Side-chain swaps in a nanobody designed against an archaeal nucleotidyl transferase domain protein

Our target is a polymerase nucleotidyl transferase domain-containing protein from a Methanophagales archaeon.

Target sequence: MPIYNELASIILKTEGVAKELQDSLSEIGVEAAFIYGSFASGKAGIDSDIDVFIIGEGNEDELIIKIREAERRLSREINYVLFTAKEFKRRERNKDPFVLNVLKEPKSMLVGDLSDLR

Starting nanobody, numbered sequentially rather than by an antibody scheme: QVQLQESGGGLVQPGGSLRLSCAASGRTDGRQWMSWFRQAPGKEREFVAVAMRSGGRAFYADSVQGRFTVSRDDAKNTVYLQMNSLKPEDTAVYYCAIAKIPTDTSPNNYWGQGTQVTVSA

Predicted complex (target, then binder):
Amino acid sequence: MPIYNELASIILKTEGVAKELQDSLSEIGVEAAFIYGSFASGKAGIDSDIDVFIIGEGNEDELIIKIREAERRLSREINYVLFTAKEFKRRERNKDPFVLNVLKEPKSMLVGDLSDLR
Amino acid sequence: QVQLQESGGGLVQPGGSLRLSCAASGRTDGRQWMSWFRQAPGKEREFVAVAMRSGGRAFYADSVQGRFTVSRDDAKNTVYLQMNSLKPEDTAVYYCAIAKIPTDTSPNNYWGQGTQVTVSA
């Protein structure tokens, strides 16, 4: 069953990264967070960065500390973006090209649910 | 304090190519994006392109998709914009920015001085 082996490998890689980030972000009062980009699409290579989209109110200094800790544990750089819920809704309504492109692509949810923010 | 220096602008005929560079120096506060923007006379500054860190993805405005390519050299803190198939409507001052959100035009971002690109016959 070659396709089952490939699916299992993709799931293990994705779950490992997602679980590490969920653990790192669990203390932060974010409303939603998800992985996008190559890790969410299953195309991550050995040097791929981890792309994280974060929506919430919170102390960005604390977020940066958690992100740096996760980078060390995963041996990968993490690109994140932080929106307040208000700013996220405004940019989605105004068709911000970054927000729209990210929302159209595969996502691996870490925290919360995007439907609650719409 | 971060300083940004754009270069590579100029006058080019329609269909031509230019390559812009933006070098960053200094320290940033937190995680930030290096993006390209442009501003044509009488218009608001608009997003053009952003590259993720090396090996990452790029995002483009619809108006430049397929013609422009953005890349980064993280060792040099430099971002590049290769502009092909240039059109008169690409005429603008091109800015590099460091921002917390790649498409953000806030005056509180770090902005370069800009480099003029003029596309005319």

All the structures and binding outcomes that follow are computed estimates, and none has been measured.

1. We begin with the starting nanobody as the parent sequence and put alanine in place of Thr103. This CDR3 threonine hydrogen-bonds to the target's Arg91 and Asp96 and rests against Phe98. Predicted affinity falls sharply. No reliable bound arrangement emerges, probably because alanine lacks the hydroxyl that ties the loop down.

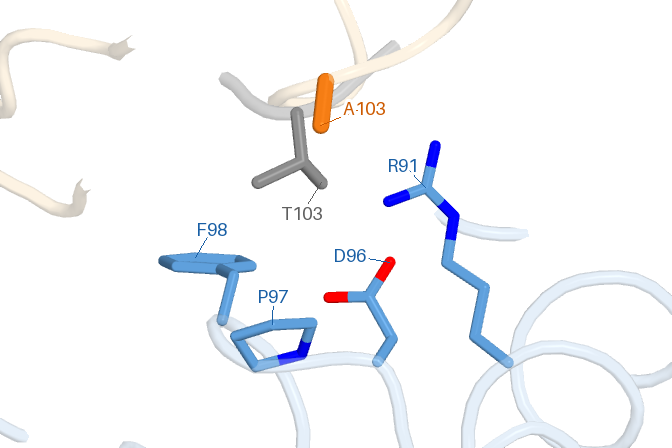
Alanine in place of Thr103 near Arg91, Asp96 and Phe98, with the old side chain gray, the new one orange and target residues blue. Here and below, any dashes link polar atoms that lie close in one sampled model; the text follows the consensus of the predictions, so the two can differ.

2. Next door, we try isoleucine in place of Asp104, which forms a salt bridge with the target's Arg91. This candidate comes out far behind in the prediction. Its placement is uncertain, and a likely cause is that a hydrocarbon side chain cannot answer the arginine's charge.

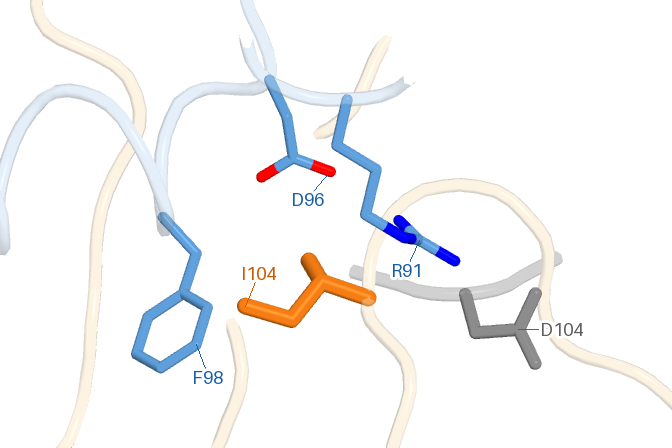
Isoleucine in place of Asp104, beside the target's Arg91.

3. Now we have methionine in place of Ser54 and alanine in place of Pro102. The CDR2 serine only grazes the target's Asp47 and Asp49, while the CDR3 proline lies against its Phe98. The pair is predicted to weaken binding greatly. There is no trustworthy complex to inspect, and we cannot divide the blame between the swaps.

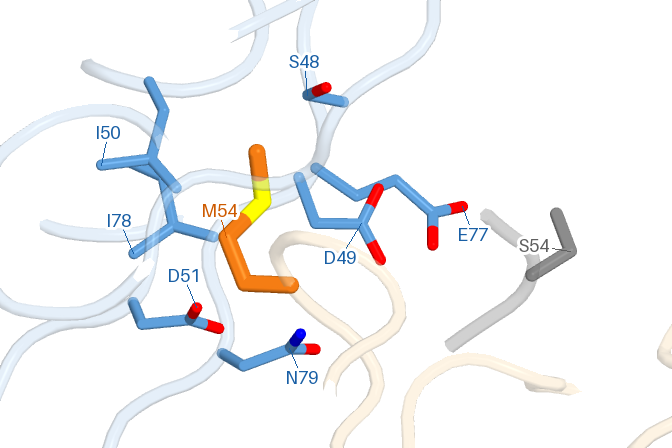
Methionine in place of Ser54, overlaid on the parent's pose near the target's Asp49 and Asp51.

4. Consider glycine in place of Asp104, the partner of the target's Arg91. The candidate scores below the parent sequence. Glycine hardly reaches Arg91, and the binder's Ile101 loses that residue too, although its Trp33 gains contact with the target's Phe98. As with isoleucine, the missing negative charge probably matters.

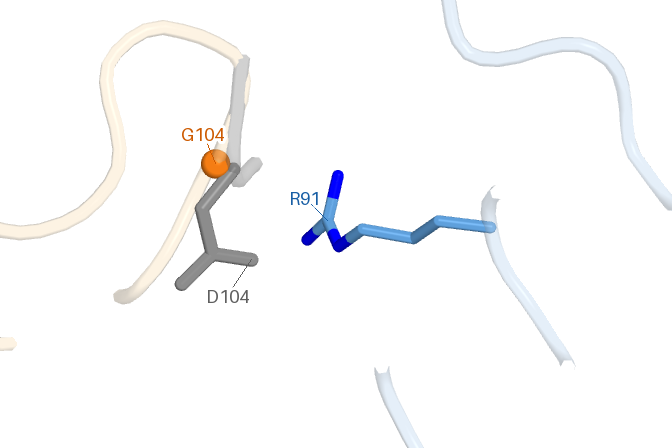
Glycine in place of Asp104, with the target's Arg91.

5. Here is asparagine in place of Thr103, whose hydrogen bonds go to the target's Arg91 and Asp96. The modelled interface deteriorates badly, leaving no dependable pose. Asparagine can also hydrogen-bond, so polarity alone seems insufficient.

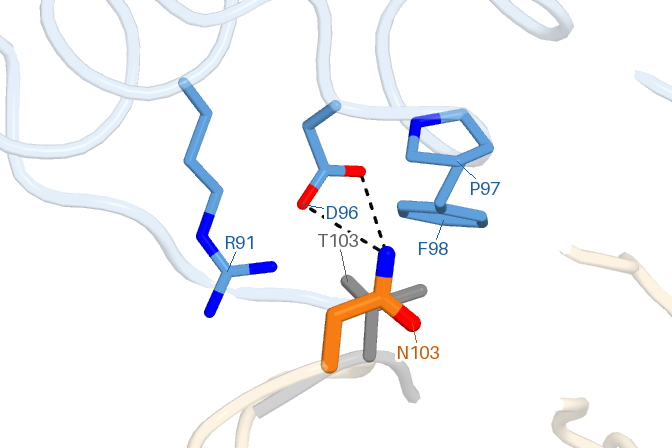
Asparagine in place of Thr103, near the target's Arg91, Asp96 and Phe98.

6. We turn to leucine in place of Pro102, which leans on the target's Phe98. Predicted affinity falls steeply, and the nanobody finds no convincing position. Leucine is hydrophobic too, but proline's ring also restricts the backbone, which may hold CDR3 in shape.

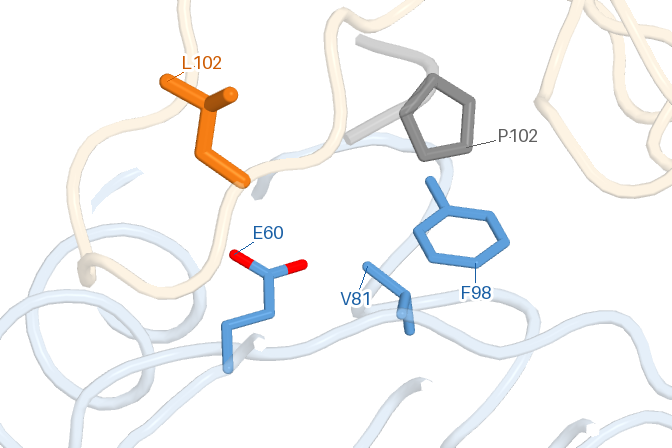
Leucine in place of Pro102, overlaid on the parent's pose near the target's Val81 and Phe98.

7. This candidate has glutamine in place of Thr103, amid the target's Arg91, Asp96 and Phe98. It scores far below the parent sequence, with no credible docking. Taken with alanine and asparagine, this suggests that the site needs threonine's compact pairing of hydroxyl and methyl.

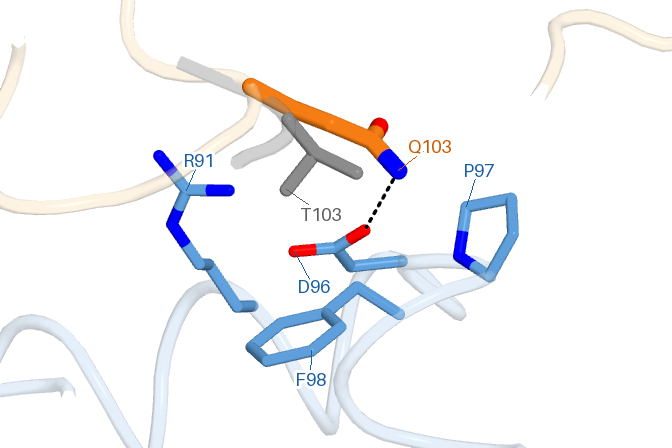
Glutamine in place of Thr103, with the target's Arg91, Asp96 and Phe98.

8. Next comes isoleucine in place of Lys100, a CDR3 residue salt-bridged to the target's Glu60. The swap is predicted to weaken binding severely, and the pose becomes unreliable. Leaving Glu60 without a partner may contribute, as may putting a branched side chain into the loop.

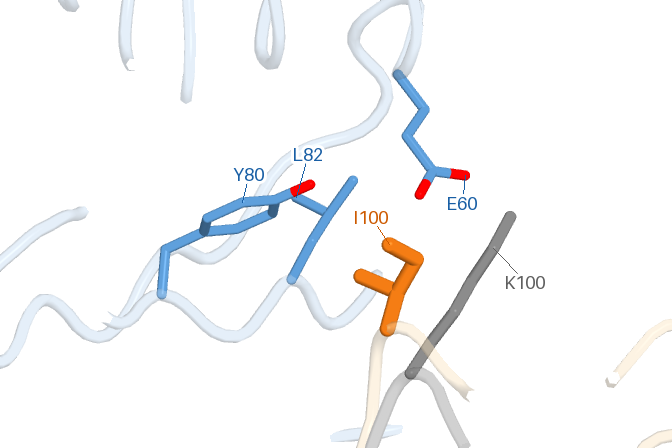
Isoleucine in place of Lys100, near the target's Glu60 and Tyr80.

9. In CDR2, we put tyrosine in place of Phe59, which sits against the target's helical Phe98, Asn101 and Val102. The candidate comes out ahead in the prediction and becomes the parent sequence. The ring stays on Phe98 and Asn101, and a new hydrogen bond reaches the target's Glu105, so the added hydroxyl is the likely benefit. The binder's framework Phe47 also meets the target's Pro97, while Arg31 and Ile101 slip off the target's Tyr80 and Arg91, respectively.

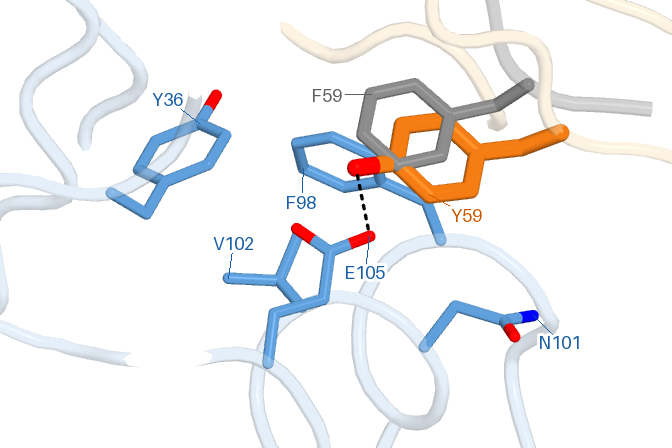
Tyrosine in place of Phe59, with the target's Phe98, Asn101, Val102 and Glu105.

10. In CDR1, we try phenylalanine in place of Trp33, which touches the target's Asn79 and hydrogen-bonds to its Tyr80 backbone. The modelled interface improves, and we carry this swap forward too. Phenylalanine gives up the hydrogen bond but settles against Tyr80 and Val81, suggesting that the smaller ring fits this strand better. The binder's Arg31 regains Tyr80 and pairs with the target's Glu71.

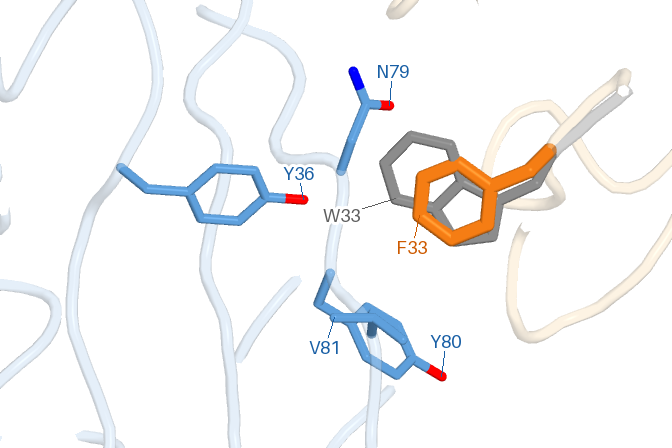
Phenylalanine in place of Trp33, beside the target's Asn79, Tyr80 and Val81.

11. Now take tyrosine in place of Gln32, in CDR1, with aspartate in place of Gly55, in CDR2. Neither old residue touches the target consistently. Predicted affinity rises, and both swaps join the parent sequence. Tyr32 makes no lasting contact, while Asp55 meets the target's Ser38 but sits near the like charge of its Asp51. The binder's Gly30 gains a backbone-to-backbone hydrogen bond with the target's Tyr80. Its Arg31 also hydrogen-bonds to Tyr80 and switches from Glu71 to Glu60, as Lys100 lets go of Glu60 and Arg53 loses a bridge to the target's Asp49. A better-seated CDR1 may explain the gain, but we cannot credit either swap alone.

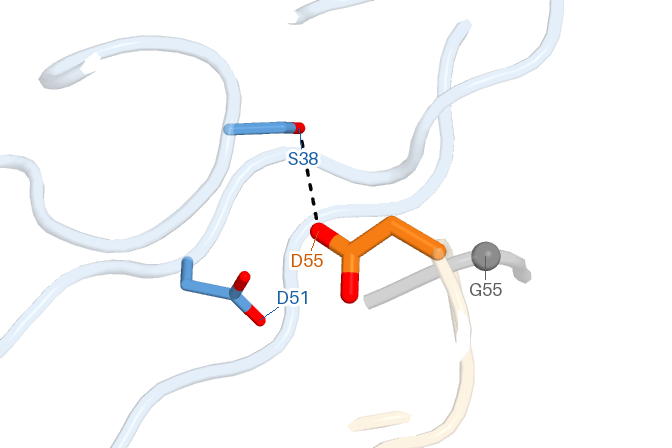
Aspartate in place of Gly55, near the target's Ser38 and Asp51.

12. Here we combine glycine in place of Arg57 with leucine in place of Tyr59, both in CDR2. The arginine now rests on the target's Gly37, and the tyrosine spans its Phe98 to Glu105. The candidate comes out well behind in the prediction. Glycine makes no steady contact, and leucine touches Pro97, Phe98 and Asn101 but loses the Glu105 hydrogen bond. The pose shifts, and CDR1 gives up much of its hold on the target's Tyr80. Either swap could be responsible.

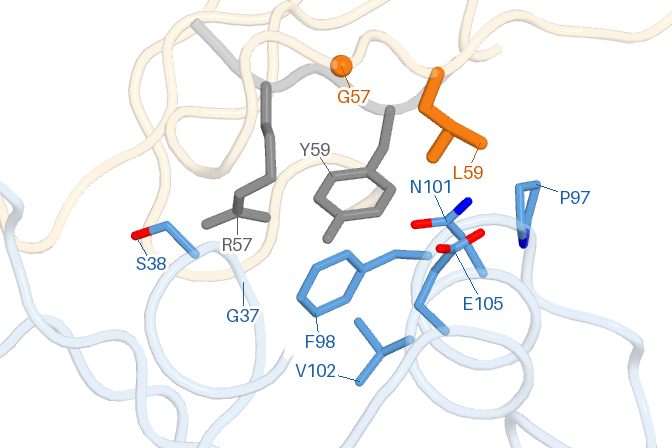
Leucine in place of Tyr59 and glycine in place of Arg57, with the target's Gly37, Phe98, Asn101 and Glu105.

13. We next try lysine in place of Arg57, the residue against the target's Gly37. Predicted affinity falls. Lysine forms a salt bridge with the target's Glu105, but the binder's Gly30 and Ser54 lose their hydrogen bonds to the backbones of the target's Tyr80 and Asp49. Ser54 bonds to the target's Asp51 instead. Arginine's shape may therefore matter beyond its charge.

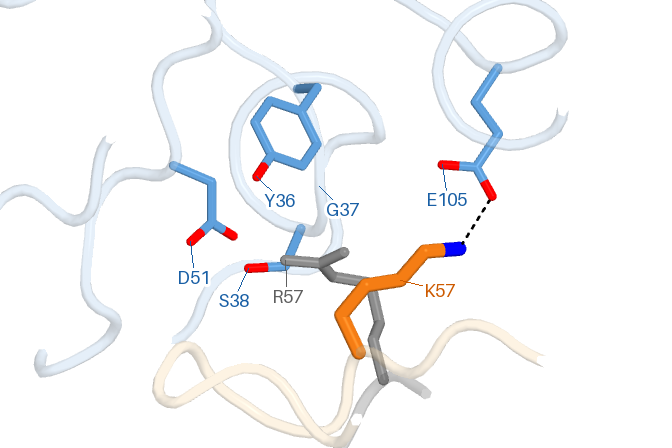
Lysine in place of Arg57, near the target's Gly37 and Glu105.

14. Back in CDR3, we have glycine in place of Lys100 and leucine in place of Ile101. The lysine now only brushes the target's Glu60 and Val81, while the isoleucine nestles against Val81 and Phe83. The modelled interface deteriorates markedly. Leucine keeps those neighbours and glycine contributes little contact, but the binder's Gly30 and Phe33 lose their hold on the target's Tyr80. A change in loop shape is plausible, though neither swap is tested alone.

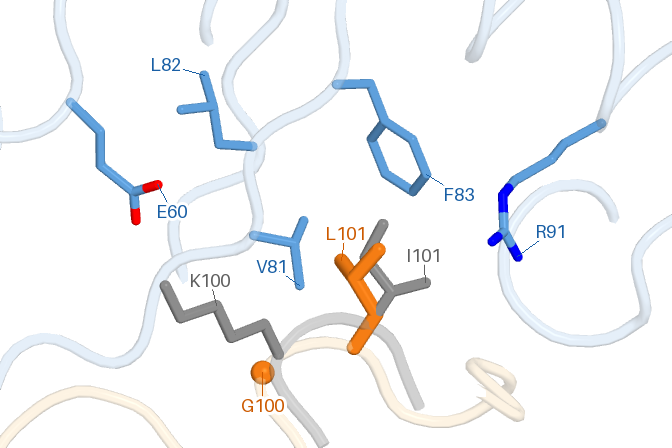
Leucine in place of Ile101 and glycine in place of Lys100, with the target's Glu60, Val81 and Phe83.

15. This candidate carries isoleucine in place of Pro102, which still lies against the target's Phe98. It scores far below the parent sequence and yields no believable complex. As with leucine, hydrophobic bulk apparently cannot substitute for proline's ring.

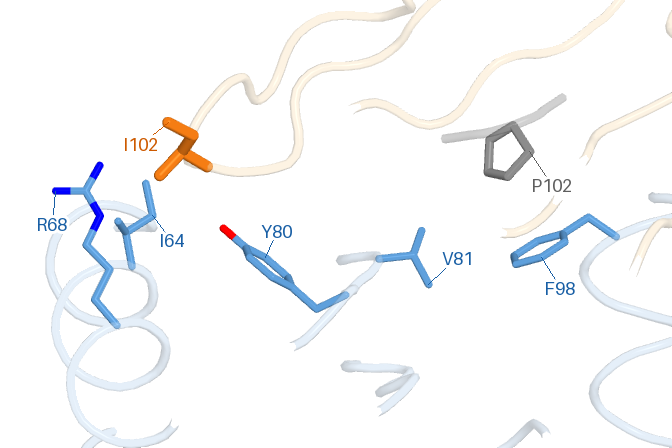
Isoleucine in place of Pro102, overlaid on the parent's pose near the target's Val81 and Phe98.

16. We now pair histidine in place of Arg31 with alanine in place of Thr103. The CDR1 arginine engages the target's Glu60 and Tyr80, and the threonine bonds to its Arg91 and Asp96. Together the swaps are predicted to weaken binding substantially. Histidine still touches Tyr80 but loses both the hydrogen bond and the salt bridge, though the binder's Lys100 reclaims Glu60. Alanine merely skims its neighbours. It fared poorly alone earlier, so histidine's share is unclear.

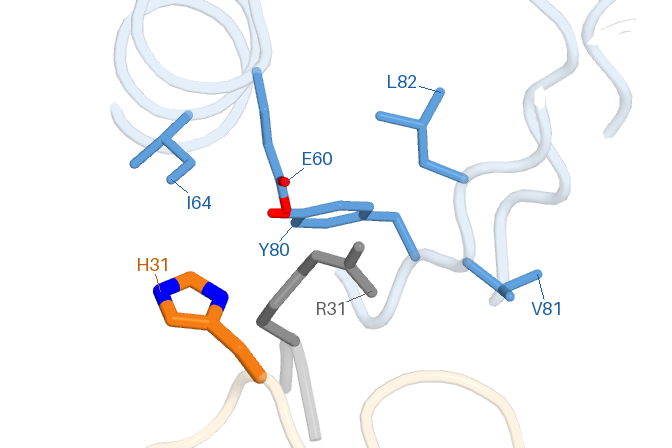
Histidine in place of Arg31, near the target's Glu60 and Tyr80.

17. We put phenylalanine in place of Ile101, which contacts the target's Val81 and Phe83. The candidate comes out behind in the prediction. The ring keeps both contacts and adds the target's Arg91, yet the binder's Gly30 and Phe33 come away from Tyr80, and Ser54 loses its bond to Asp49. The extra bulk may nudge the nanobody out of position.

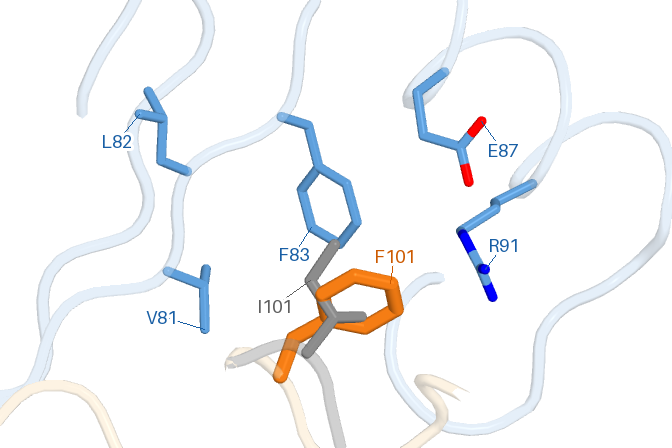
Phenylalanine in place of Ile101, with the target's Val81, Phe83 and Arg91.

The best design overall is candidate 11, carrying Tyr32, Phe33, Asp55 and Tyr59. It comes out far ahead of the starting nanobody in the prediction, and its interface is modelled with confidence.

Final sequence: QVQLQESGGGLVQPGGSLRLSCAASGRTDGRYFMSWFRQAPGKEREFVAVAMRSDGRAYYADSVQGRFTVSRDDAKNTVYLQMNSLKPEDTAVYYCAIAKIPTDTSPNNYWGQGTQVTVSA

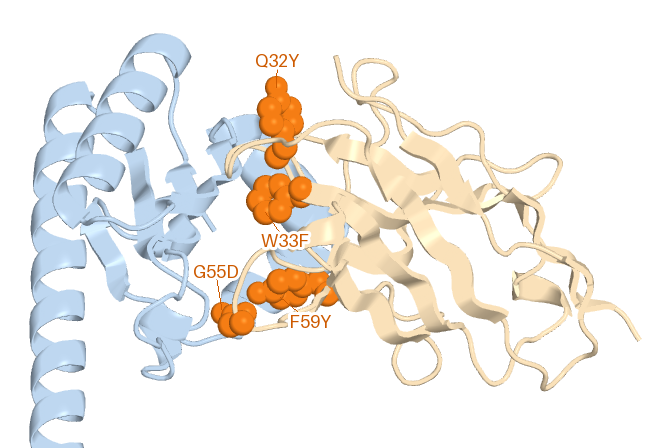
The whole final complex, with the target pale blue, the binder pale orange and the side chains that differ from the start as orange spheres.

So what does this target want? In CDR3, the predictions favor a moderately sized aliphatic Ile101 against the target's Val81 and Phe83, a rigid Pro102 against Phe98, Thr103 bonding to Arg91 and Asp96, and an acidic Asp104 facing Arg91. They also favor keeping Lys100, although its salt bridge appears dispensable when the binder's Arg31 serves the target's Glu60.

Along the target's strand, they favor Phe33 over tryptophan, with Arg31 and the Gly30 backbone holding the target's Tyr80. In CDR2, they favor arginine at 57 and a tyrosine at 59 that covers the target's helix and reaches Glu105. The binder's Arg27 and Arg53 pair with the target's Glu77, but neither has been varied. Tyr32 and Asp55 are supported only as a pair.

The predictions argue against disturbing the binder's residues 100 to 104, even with similar side chains, and against gaining a local contact at the expense of the backbone hydrogen bond to the target's Tyr80.